# Engineering a nanobody against a MobA-like protein

The target was a MobA-like NTP transferase domain-containing protein from Myxococcia.

Target sequence: MDRRPLLAIFVGGRSRRMGTHKGLLPTPGGSETIVESLVRLGREAGLDCALIGDAGPYWQLVPEAARIDDDPPNGGPLAGLRAAVRHALATGHSHLVAVACDMPYVTAEALREASEHPSSAAVLAPRQGPGAPWEPMLARYDAARLADVLDKTLVEQARSFQKLFEMVEVDRLPLSLAVARALRDWDEPGDIEP

Starting nanobody, numbered sequentially: EVQLVESGGGLVQPGGSLRLSCAASGFTIEDYPMSWVRQAPGKGLEWIGRIIFLDITLYNPSLKSLVTISRDNSKNTLYLQMNSLRAEDTATYYCARESRTGPRPPGDFDIWGQGTTVTVSS

This is the structural model for those sequences.
């Protein structure tokens, strides 16, 4: 059965300044946390959702999302991507789209663009311009093509997304207004009204 | 057997303050996101704010400066502190438990209290 793309919401890592999980911060509209907004937007875009990493703090808010631990534990963001890719394959999703839990400007339109843009590459990722780092978030990953590569990066201790992207074909997701806005960093939590 | 009971309402002068309580029974209040909602006479429901895991609070932006939500998990009780009350804050105030069944956007409530009435005399 051909399943919808998986939305992988990376919830690992904590800001030392925050002391808490960034996915619990309110969106600009005030009524939702960021993690609740991302799950809702993923559903609006036609995507099944999974939380990747330390999802225990979020179960109360979004019990409908799958919860996937990093593989291996504490292995950094590639360990999270590896776990997400394995889950996607096990559940019949050929692709996943990755977002971080500190992306308050993601829209369903941006998620649709990432999930639907035609490409046969292993990775479809945004890039702010020539020579800029690839953006690993709001990027689409081909689970079957990445499974063995991610196992190799773990063994060889290549732990960055940029190193992963040197090992596979990466195609550029066009920077539409929606995609560019989705990539905009939110101010530090102390800069937002609680 | 699951129940929410609000208390602390009454008559208050403009500019005054009031603290409402919501006692929960039949469930552990810490395990659920909880909200306060109000309904002014002849008006629809207005969401005030919510408290979630780690006692993080989120508020209706139009009310944020006027209200504070807290809870005491040892007493299984939710609180609403209201300050600088105005005549338009006259309403019945409800606490509500957010639903955890199925796909659930914030603000989907499965248990409501009967409400407590606050009247701000002008």
């Amino acid at each position: 059965m051909d399943r919808r793309p998986l939305l992988a919401i990376f919830v690992g890592g904590r800001s030392r300044r925050m002391g808490t999980h960034k996915g619990l911060l309110p969106t600009p509209g005030g009524s939702e946390t960021i993690v609740e907004s991302l799950v809702r937007l993923g559903r609006e875009a036609g995507l099944d959702c999974a939380l990747i990493g330390d999802a225990g703090p979020y179960w109360q808010l979004v019990p409908e999302a799958a919860r996937i631990d990093d593989d291996p534990p504490n292995g950094g963001p590639l360990a999270g991507l590896r776990a997400a890719v394995r889950h996607a394959l096990a559940t019949g999703h050929s692709h996943l789209v990755a977002v971080a839990c500190d992306m308050p400007y993601v829209t369903a339109e941006a998620l649709r663009e990432a999930s639907e843009h035609p490409s046969s590459a292993a990775v479809l990722a945004p890039r702010q311009g020539p020579g800029a780092p690839w953006e690993p978030m709001l990027a689409r990953y081909d689970a079957a093509r990445l499974a063995d590569v991610l196992d190799k990066t773990l063994v060889e201790q290549a732990r960055s997304f940029q190193k992963l992207f040197e090992m596979v074909e990466v195609d550029r997701l066009p920077l539409s207004l929606a995609v560019a806005r989705a990539l905009r960093d939110w101010d530090e939590p102390g800069d937002i009204e609680p | 057997e699951v129940q929410l009971v609000e208390s602390g309402g009454g008559l208050v002068q403009p500019g005054g303050s009031l603290r409402l309580s919501c006692a929960a029974s039949g469930f552990t209040i810490e395990d659920y996101p909880m909200s306060w909602v109000r309904q002014a006479p002849g008006k629809g429901l207005e969401w005030i704010g919510r408290i979630i895991f780690l006692d993080i609070t989120l508020y209706n932006p139009s009310l944020k400066s006027l209200v504070t939500i807290s809870r005491d998990n040892s007493k299984n009780t939710l609180y609403l502190q209201m300050n600088s009350l105005r005549a338009e804050d006259t309403a019945t105030y409800y606490c509500a438990r957010e639903s955890r069944t199925g796909p659930r956007p914030p603000g989907d409530f499965d248990i409501w209290g009967q409400g407590t009435t606050v009247t701000v005399s002008s």

All structures and effects on binding were predicted by computer, not measured.

## 1. Arg50Ser

The first replacement shortened the nanobody's CDR2 residue Arg50, which formed a salt bridge with target Glu36 and a hydrogen bond to the target's Ser31 backbone. It was expected to reduce affinity. No reliable binding geometry emerged, plausibly because serine lacks arginine's charge and reach.

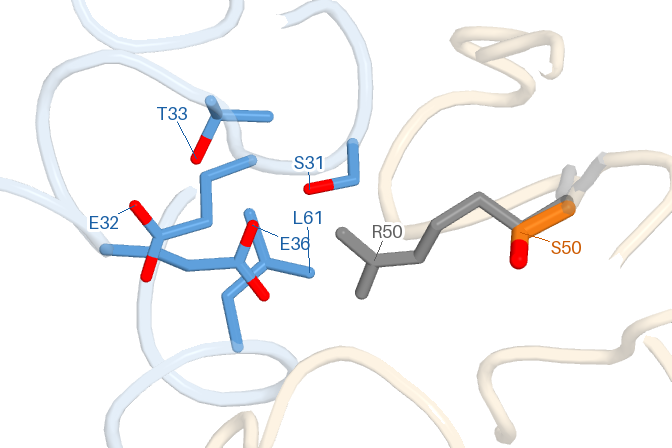
Arg50Ser overlaid on the parent complex, with the old side chain gray, the new one orange and target residues, including Ser31 and Glu36, blue. The close-ups each come from a single predicted structure, whose polar contacts are dashed; some don't hold up in repeat predictions, and the text doesn't count them.

## 2. Asp31Ser, Tyr59Ser and Pro106Tyr

In CDR1, the Asp31 backbone hydrogen-bonded to target Gln60, while Tyr59 (CDR2) and Pro106 (CDR3) grazed target Gly30 and Ser31, respectively. Predicted affinity fell. The variant could not be placed with confidence, and the old contacts did not explain the loss.

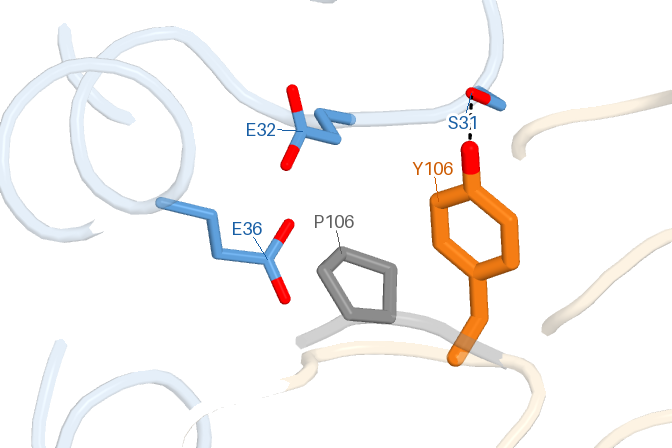
Pro106Tyr beside target Ser31, Glu32 and Glu36.

## 3. Ile52Leu, Leu58Asp and Arg104Leu

In CDR2, Ile52 rested against target Leu61, and Leu58 against target Pro26, Glu32 and Thr33. Arg104 in CDR3 skimmed target Pro63 and Glu64. Together, the replacements were expected to reduce affinity. The complex was uncertain, although repulsion between the new aspartate and target Glu32 may have contributed.

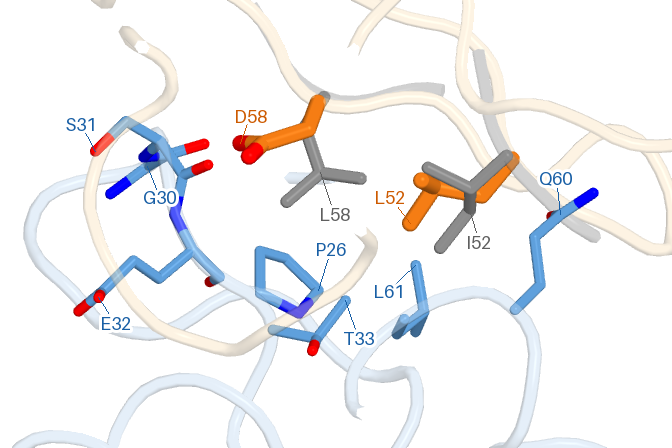
Leu58Asp and Ile52Leu overlaid on the parent complex near target Pro26, Glu32 and Leu61.

## 4. Phe53Asn

Phe53 in CDR2 lay against target Pro57, and its backbone hydrogen-bonded to target Gln60. Asparagine was expected to enhance affinity, and this variant became the parent sequence.

Asn53 kept that bond and added one to the target's Pro57 backbone. Its amide can donate a hydrogen bond to a carbonyl oxygen, which probably suited this site better than nonpolar packing.

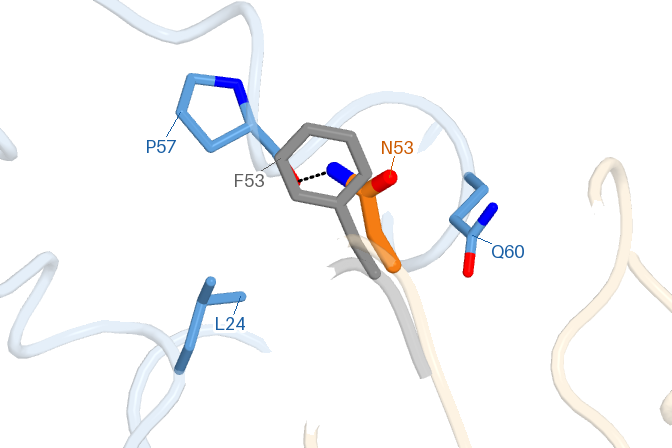
Phe53Asn beside target Leu24, Pro57 and Gln60.

## 5. Ile52Leu and Ile56Phe

These CDR2 isoleucines contacted target Leu61 and Leu24, respectively. Replacing both was expected to reduce affinity greatly. No dependable structure resulted. Since both positions remained hydrophobic, side-chain shape probably mattered.

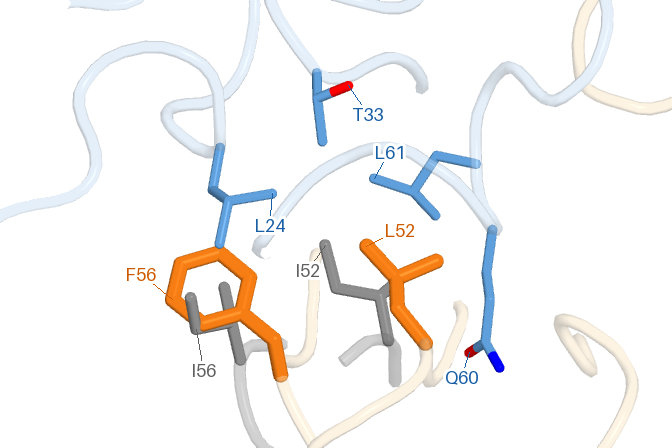
Ile52Leu and Ile56Phe near target Leu24 and Leu61.

## 6. Arg104Lys and Pro106Val

In the parent's CDR3, Arg104 now hydrogen-bonded to the backbone of target Leu61, while Pro106 brushed target Ser31. Expected affinity was essentially unchanged, so the parent sequence was retained.

Val106 packed against target Glu32 and nanobody Pro103 against target Arg43, but Lys104 only grazed target Arg43 and Glu64. The added packing may have offset the lost hydrogen bond.

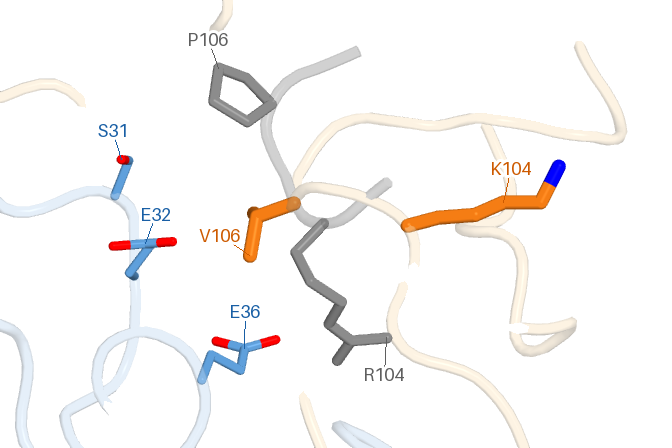
Arg104Lys and Pro106Val near target Ser31, Glu32 and Glu36, with the parent overlaid on the variant complex.

## 7. Arg100Leu, Arg104Lys and Pro105Lys

Within CDR3, Arg100 packed against target Gln60 and hydrogen-bonded to its backbone, Arg104 bonded to the target's Leu61 backbone, and Pro105 lightly touched target Ser31, Glu32 and Glu36. The combination was expected to enhance affinity and was carried forward.

Leu100 lay against target Trp59 and Gln60, Lys104 hydrogen-bonded to the Gln60 backbone, and Lys105 made no persistent contact. Nonpolar packing between leucine and tryptophan may have helped, but no replacement was tested alone.

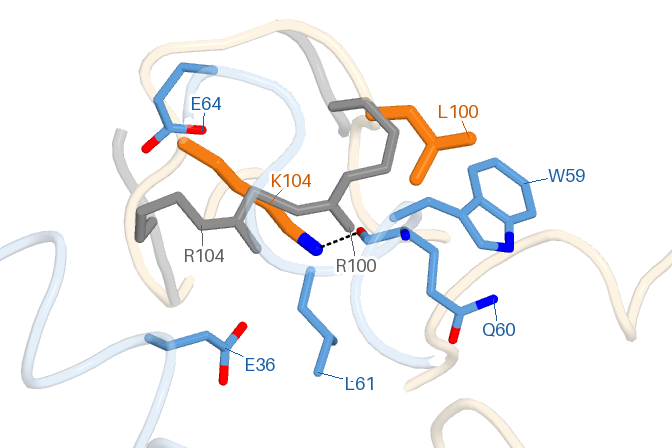
Arg104Lys and Arg100Leu near target Trp59, Gln60 and Leu61, with the parent overlaid on the variant complex.

## 8. Gly102Pro and Pro106Val

Gly102 in CDR3 scarcely reached target Pro63 and Glu64, while Pro106 now packed against target Glu32. Predicted affinity rose, and both replacements joined the parent sequence.

Pro102 settled against target Pro63 and Glu64, and Val106 against target Ser31 and Glu32. Nanobody Lys104 exchanged its bond to target Gln60 for a salt bridge with target Glu36 and packing against Pro63. Proline may have stiffened the loop in a useful shape, although its contribution could not be separated from valine's.

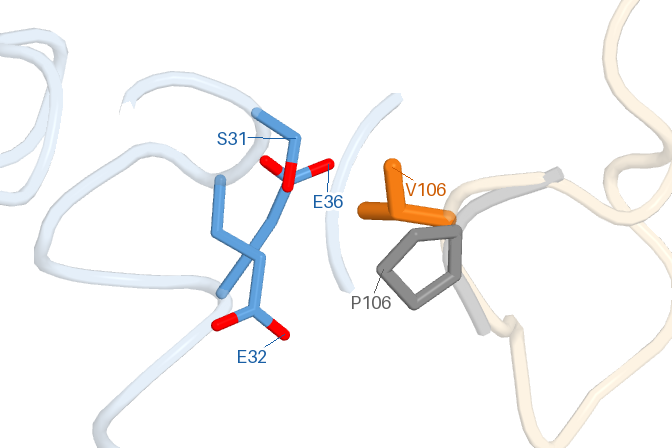
Pro106Val beside target Ser31, Glu32 and Glu36.

## 9. Tyr32Thr

Tyr32 in CDR1 made only glancing contact with target Gln60. Threonine was expected to reduce affinity.

Thr32 had no lasting target contact. Although nanobody Pro33 gained packing against target Leu61, nanobody Glu30, Asp31 and Asn53 all lost their backbone hydrogen bonds to target Gln60. The tyrosine ring probably supported the loops that made those bonds.

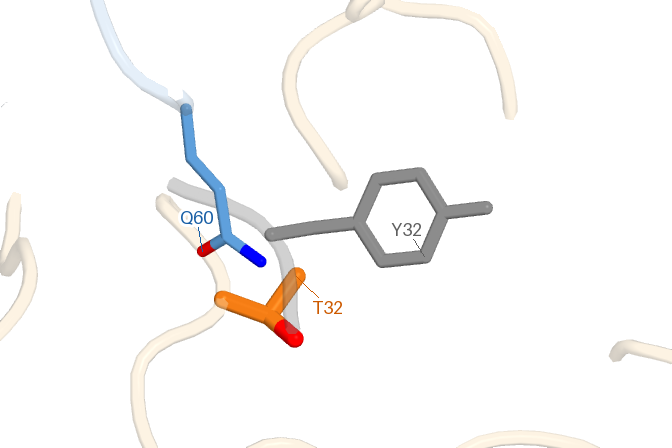
Tyr32Thr near target Gln60.

## 10. Tyr32Pro and Arg50Asn

This variant altered Tyr32, at the edge of target Gln60, and Arg50, the partner of target Ser31 and Glu36. A large reduction in affinity was expected. The binding geometry was unresolved, but asparagine could not preserve the salt bridge, and proline may have distorted CDR1.

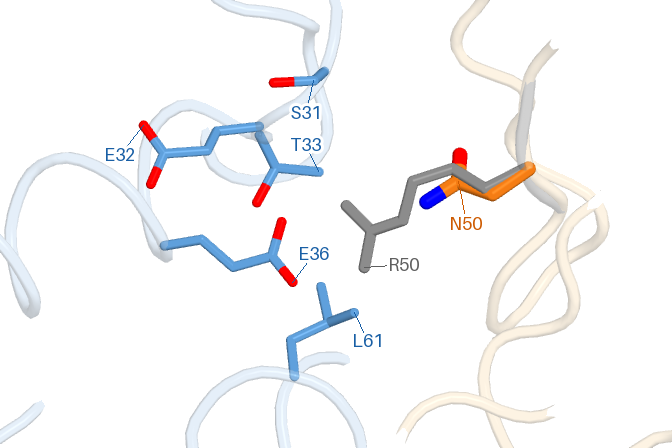
Arg50Asn overlaid on the parent complex near target Ser31 and Glu36.

## 11. Asp31Met, Pro33Asn and Lys104His

In CDR1, Asp31 bonded to target Gln60 through its backbone and Pro33 packed against the same residue. Lys104 paired with target Glu36 and contacted target Gln60, Leu61 and Pro63. The replacements were expected to reduce affinity.

Met31 kept the backbone bond and reached target Trp59, and Asn33 bonded to the Gln60 backbone, but nanobody Asn53 lost its packing against Gln60. His104 packed against target Glu36, Leu61 and Pro63 and hydrogen-bonded to target Glu36 and, through its backbone, Glu64. These gains may not have repaid the loss of the salt bridge.

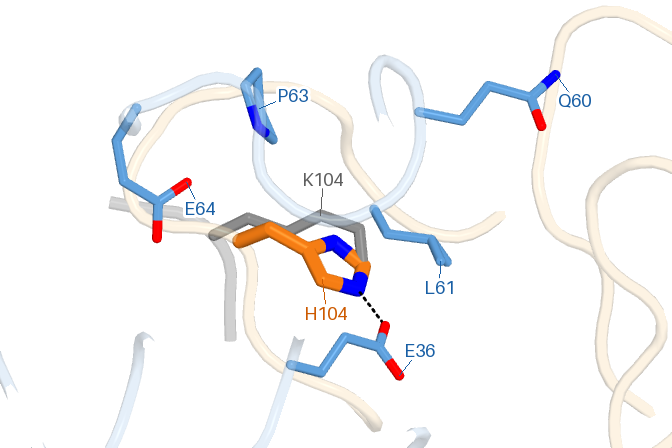
Lys104His among target Glu36, Leu61, Pro63 and Glu64.

## 12. Tyr32Pro

Here proline alone replaced Tyr32, the CDR1 residue that brushed target Gln60. The prediction was for reduced affinity, though less severely than in variant 10, suggesting that Arg50Asn had added to that loss.

Pro32 made no stable contact. Target Gln60 lost its backbone bonds from nanobody Glu30 and Asn53 and its packing with nanobody Pro33, again implying a supporting role for tyrosine.

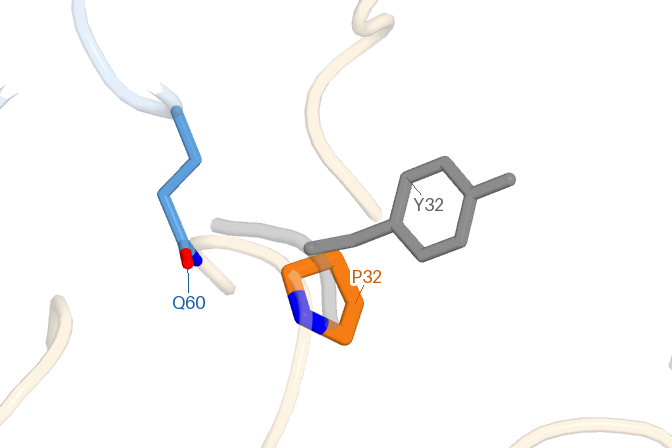
Tyr32Pro near target Gln60.

## 13. Leu58Gln, Pro102Met and Lys104Asn

Leu58 covered target Pro26, Glu32 and Thr33, Pro102 met target Pro63 and Glu64, and Lys104 formed a salt bridge with target Glu36. Changing all three was expected to reduce affinity sharply. No convincing complex was obtained. Losing a nonpolar contact and a positive charge together offered one possible explanation.

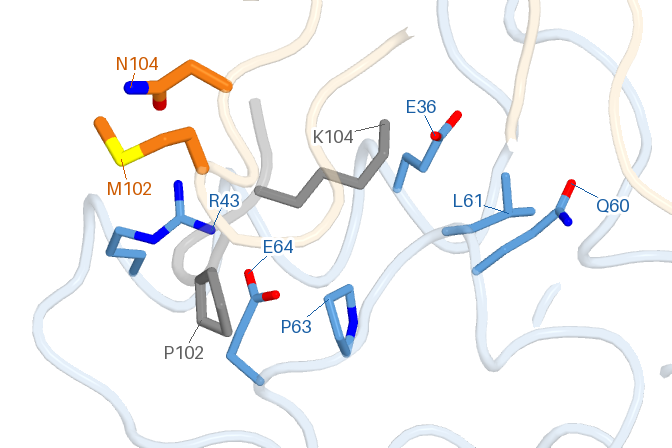
Lys104Asn and Pro102Met overlaid on the parent complex near target Glu36, Pro63 and Glu64.

## 14. Ile52Phe, Leu58Tyr and Pro103Tyr

Ile52 now contacted target Leu24 and Leu61, Leu58 lay on the target's Pro26 patch, and Pro103 in CDR3 skimmed target Arg43 and Glu64. Expected affinity dropped steeply. The nanobody's placement was uncertain, perhaps because aromatic rings crowded the CDR2 contact surface.

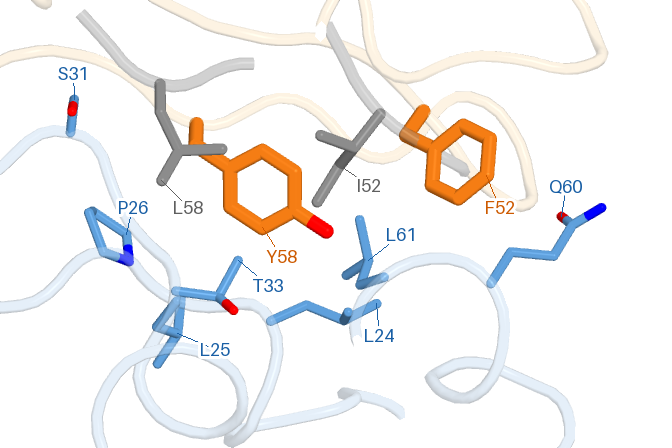
Leu58Tyr and Ile52Phe near target Leu24, Pro26 and Leu61.

## 15. Arg50Phe and Asn53Asp

Within CDR2, Arg50 bonded to target Ser31 and Glu36, and Asn53 to target Pro57 and Gln60. This pair was expected to reduce affinity greatly. No trustworthy structure emerged. The likely problems were that phenylalanine cannot form a salt bridge and that a charged aspartate side chain cannot donate a hydrogen bond.

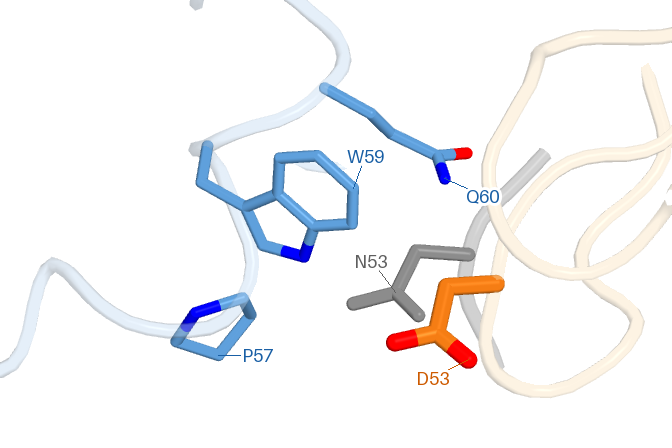
Asn53Asp overlaid on the parent complex near target Pro57, Trp59 and Gln60.

## 16. Asn53Val and Lys104Arg

Asn53 engaged target Gln60 and the Pro57 backbone, while Lys104 paired with target Glu36. Their replacement was expected to reduce affinity.

Val53 kept the backbone bond to Gln60 and packed against target Leu24, but lost the Pro57 bond. Arg104 preserved the salt bridge and bonded to the target's Leu61 backbone, but no longer packed against Gln60. The missing amide was a plausible cause, consistent with variant 4, although arginine may also have contributed.

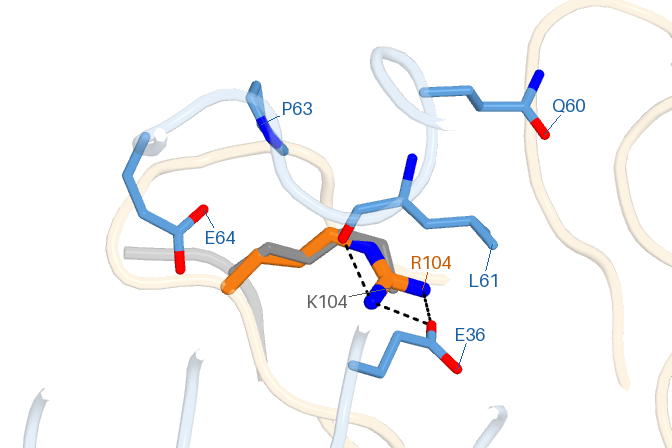
Lys104Arg among target Glu36, Gln60, Leu61 and Pro63.

## The resulting design

The best design was variant 8, which carried Phe53Asn, Arg100Leu, Gly102Pro, Arg104Lys, Pro105Lys and Pro106Val. Its interface was modelled with confidence, and its predicted affinity was far greater than the starting nanobody's.

Final sequence: EVQLVESGGGLVQPGGSLRLSCAASGFTIEDYPMSWVRQAPGKGLEWIGRIINLDITLYNPSLKSLVTISRDNSKNTLYLQMNSLRAEDTATYYCARESLTPPKKVGDFDIWGQGTTVTVSS

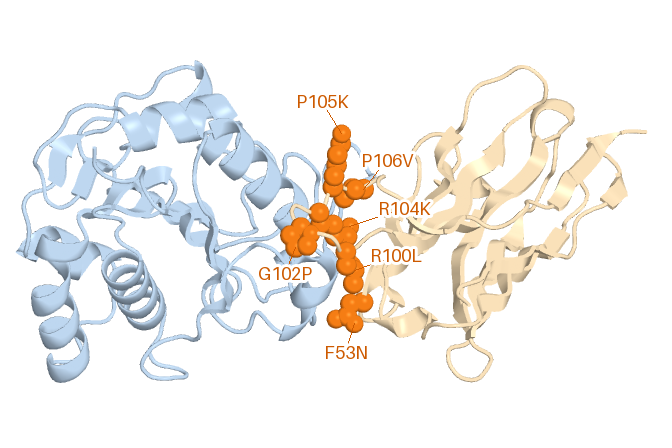
The final complex, with the target pale blue, the nanobody pale orange and the replaced side chains as orange spheres.

The predictions favored a binder that surrounded target Gln60, using backbone hydrogen bonds from positions 30, 31 and 53, packing from Pro33 and Leu100, and apparent support from Tyr32. Position 53 did best with asparagine, a hydrogen-bond donor to the target's Pro57 backbone. Target Glu36, which lay close to the nanobody's like-charged Glu98, was best served by the positive Arg50 and Lys104.

Around these polar contacts, the favored design kept aliphatic Ile52, Ile56 and Leu58 against target Leu24, Pro26 and Leu61. Framework Trp47 and CDR3 Val106 flanked target Ser31, while Pro102 met target Pro63 and Glu64.

The predictions argued most directly against the replacements tried at Arg50 and Tyr32. Combined variants also cautioned against aromatic rings at 52, 56 or 58, polar residues at 58, and loss of either the donor at 53 or the charge at 104.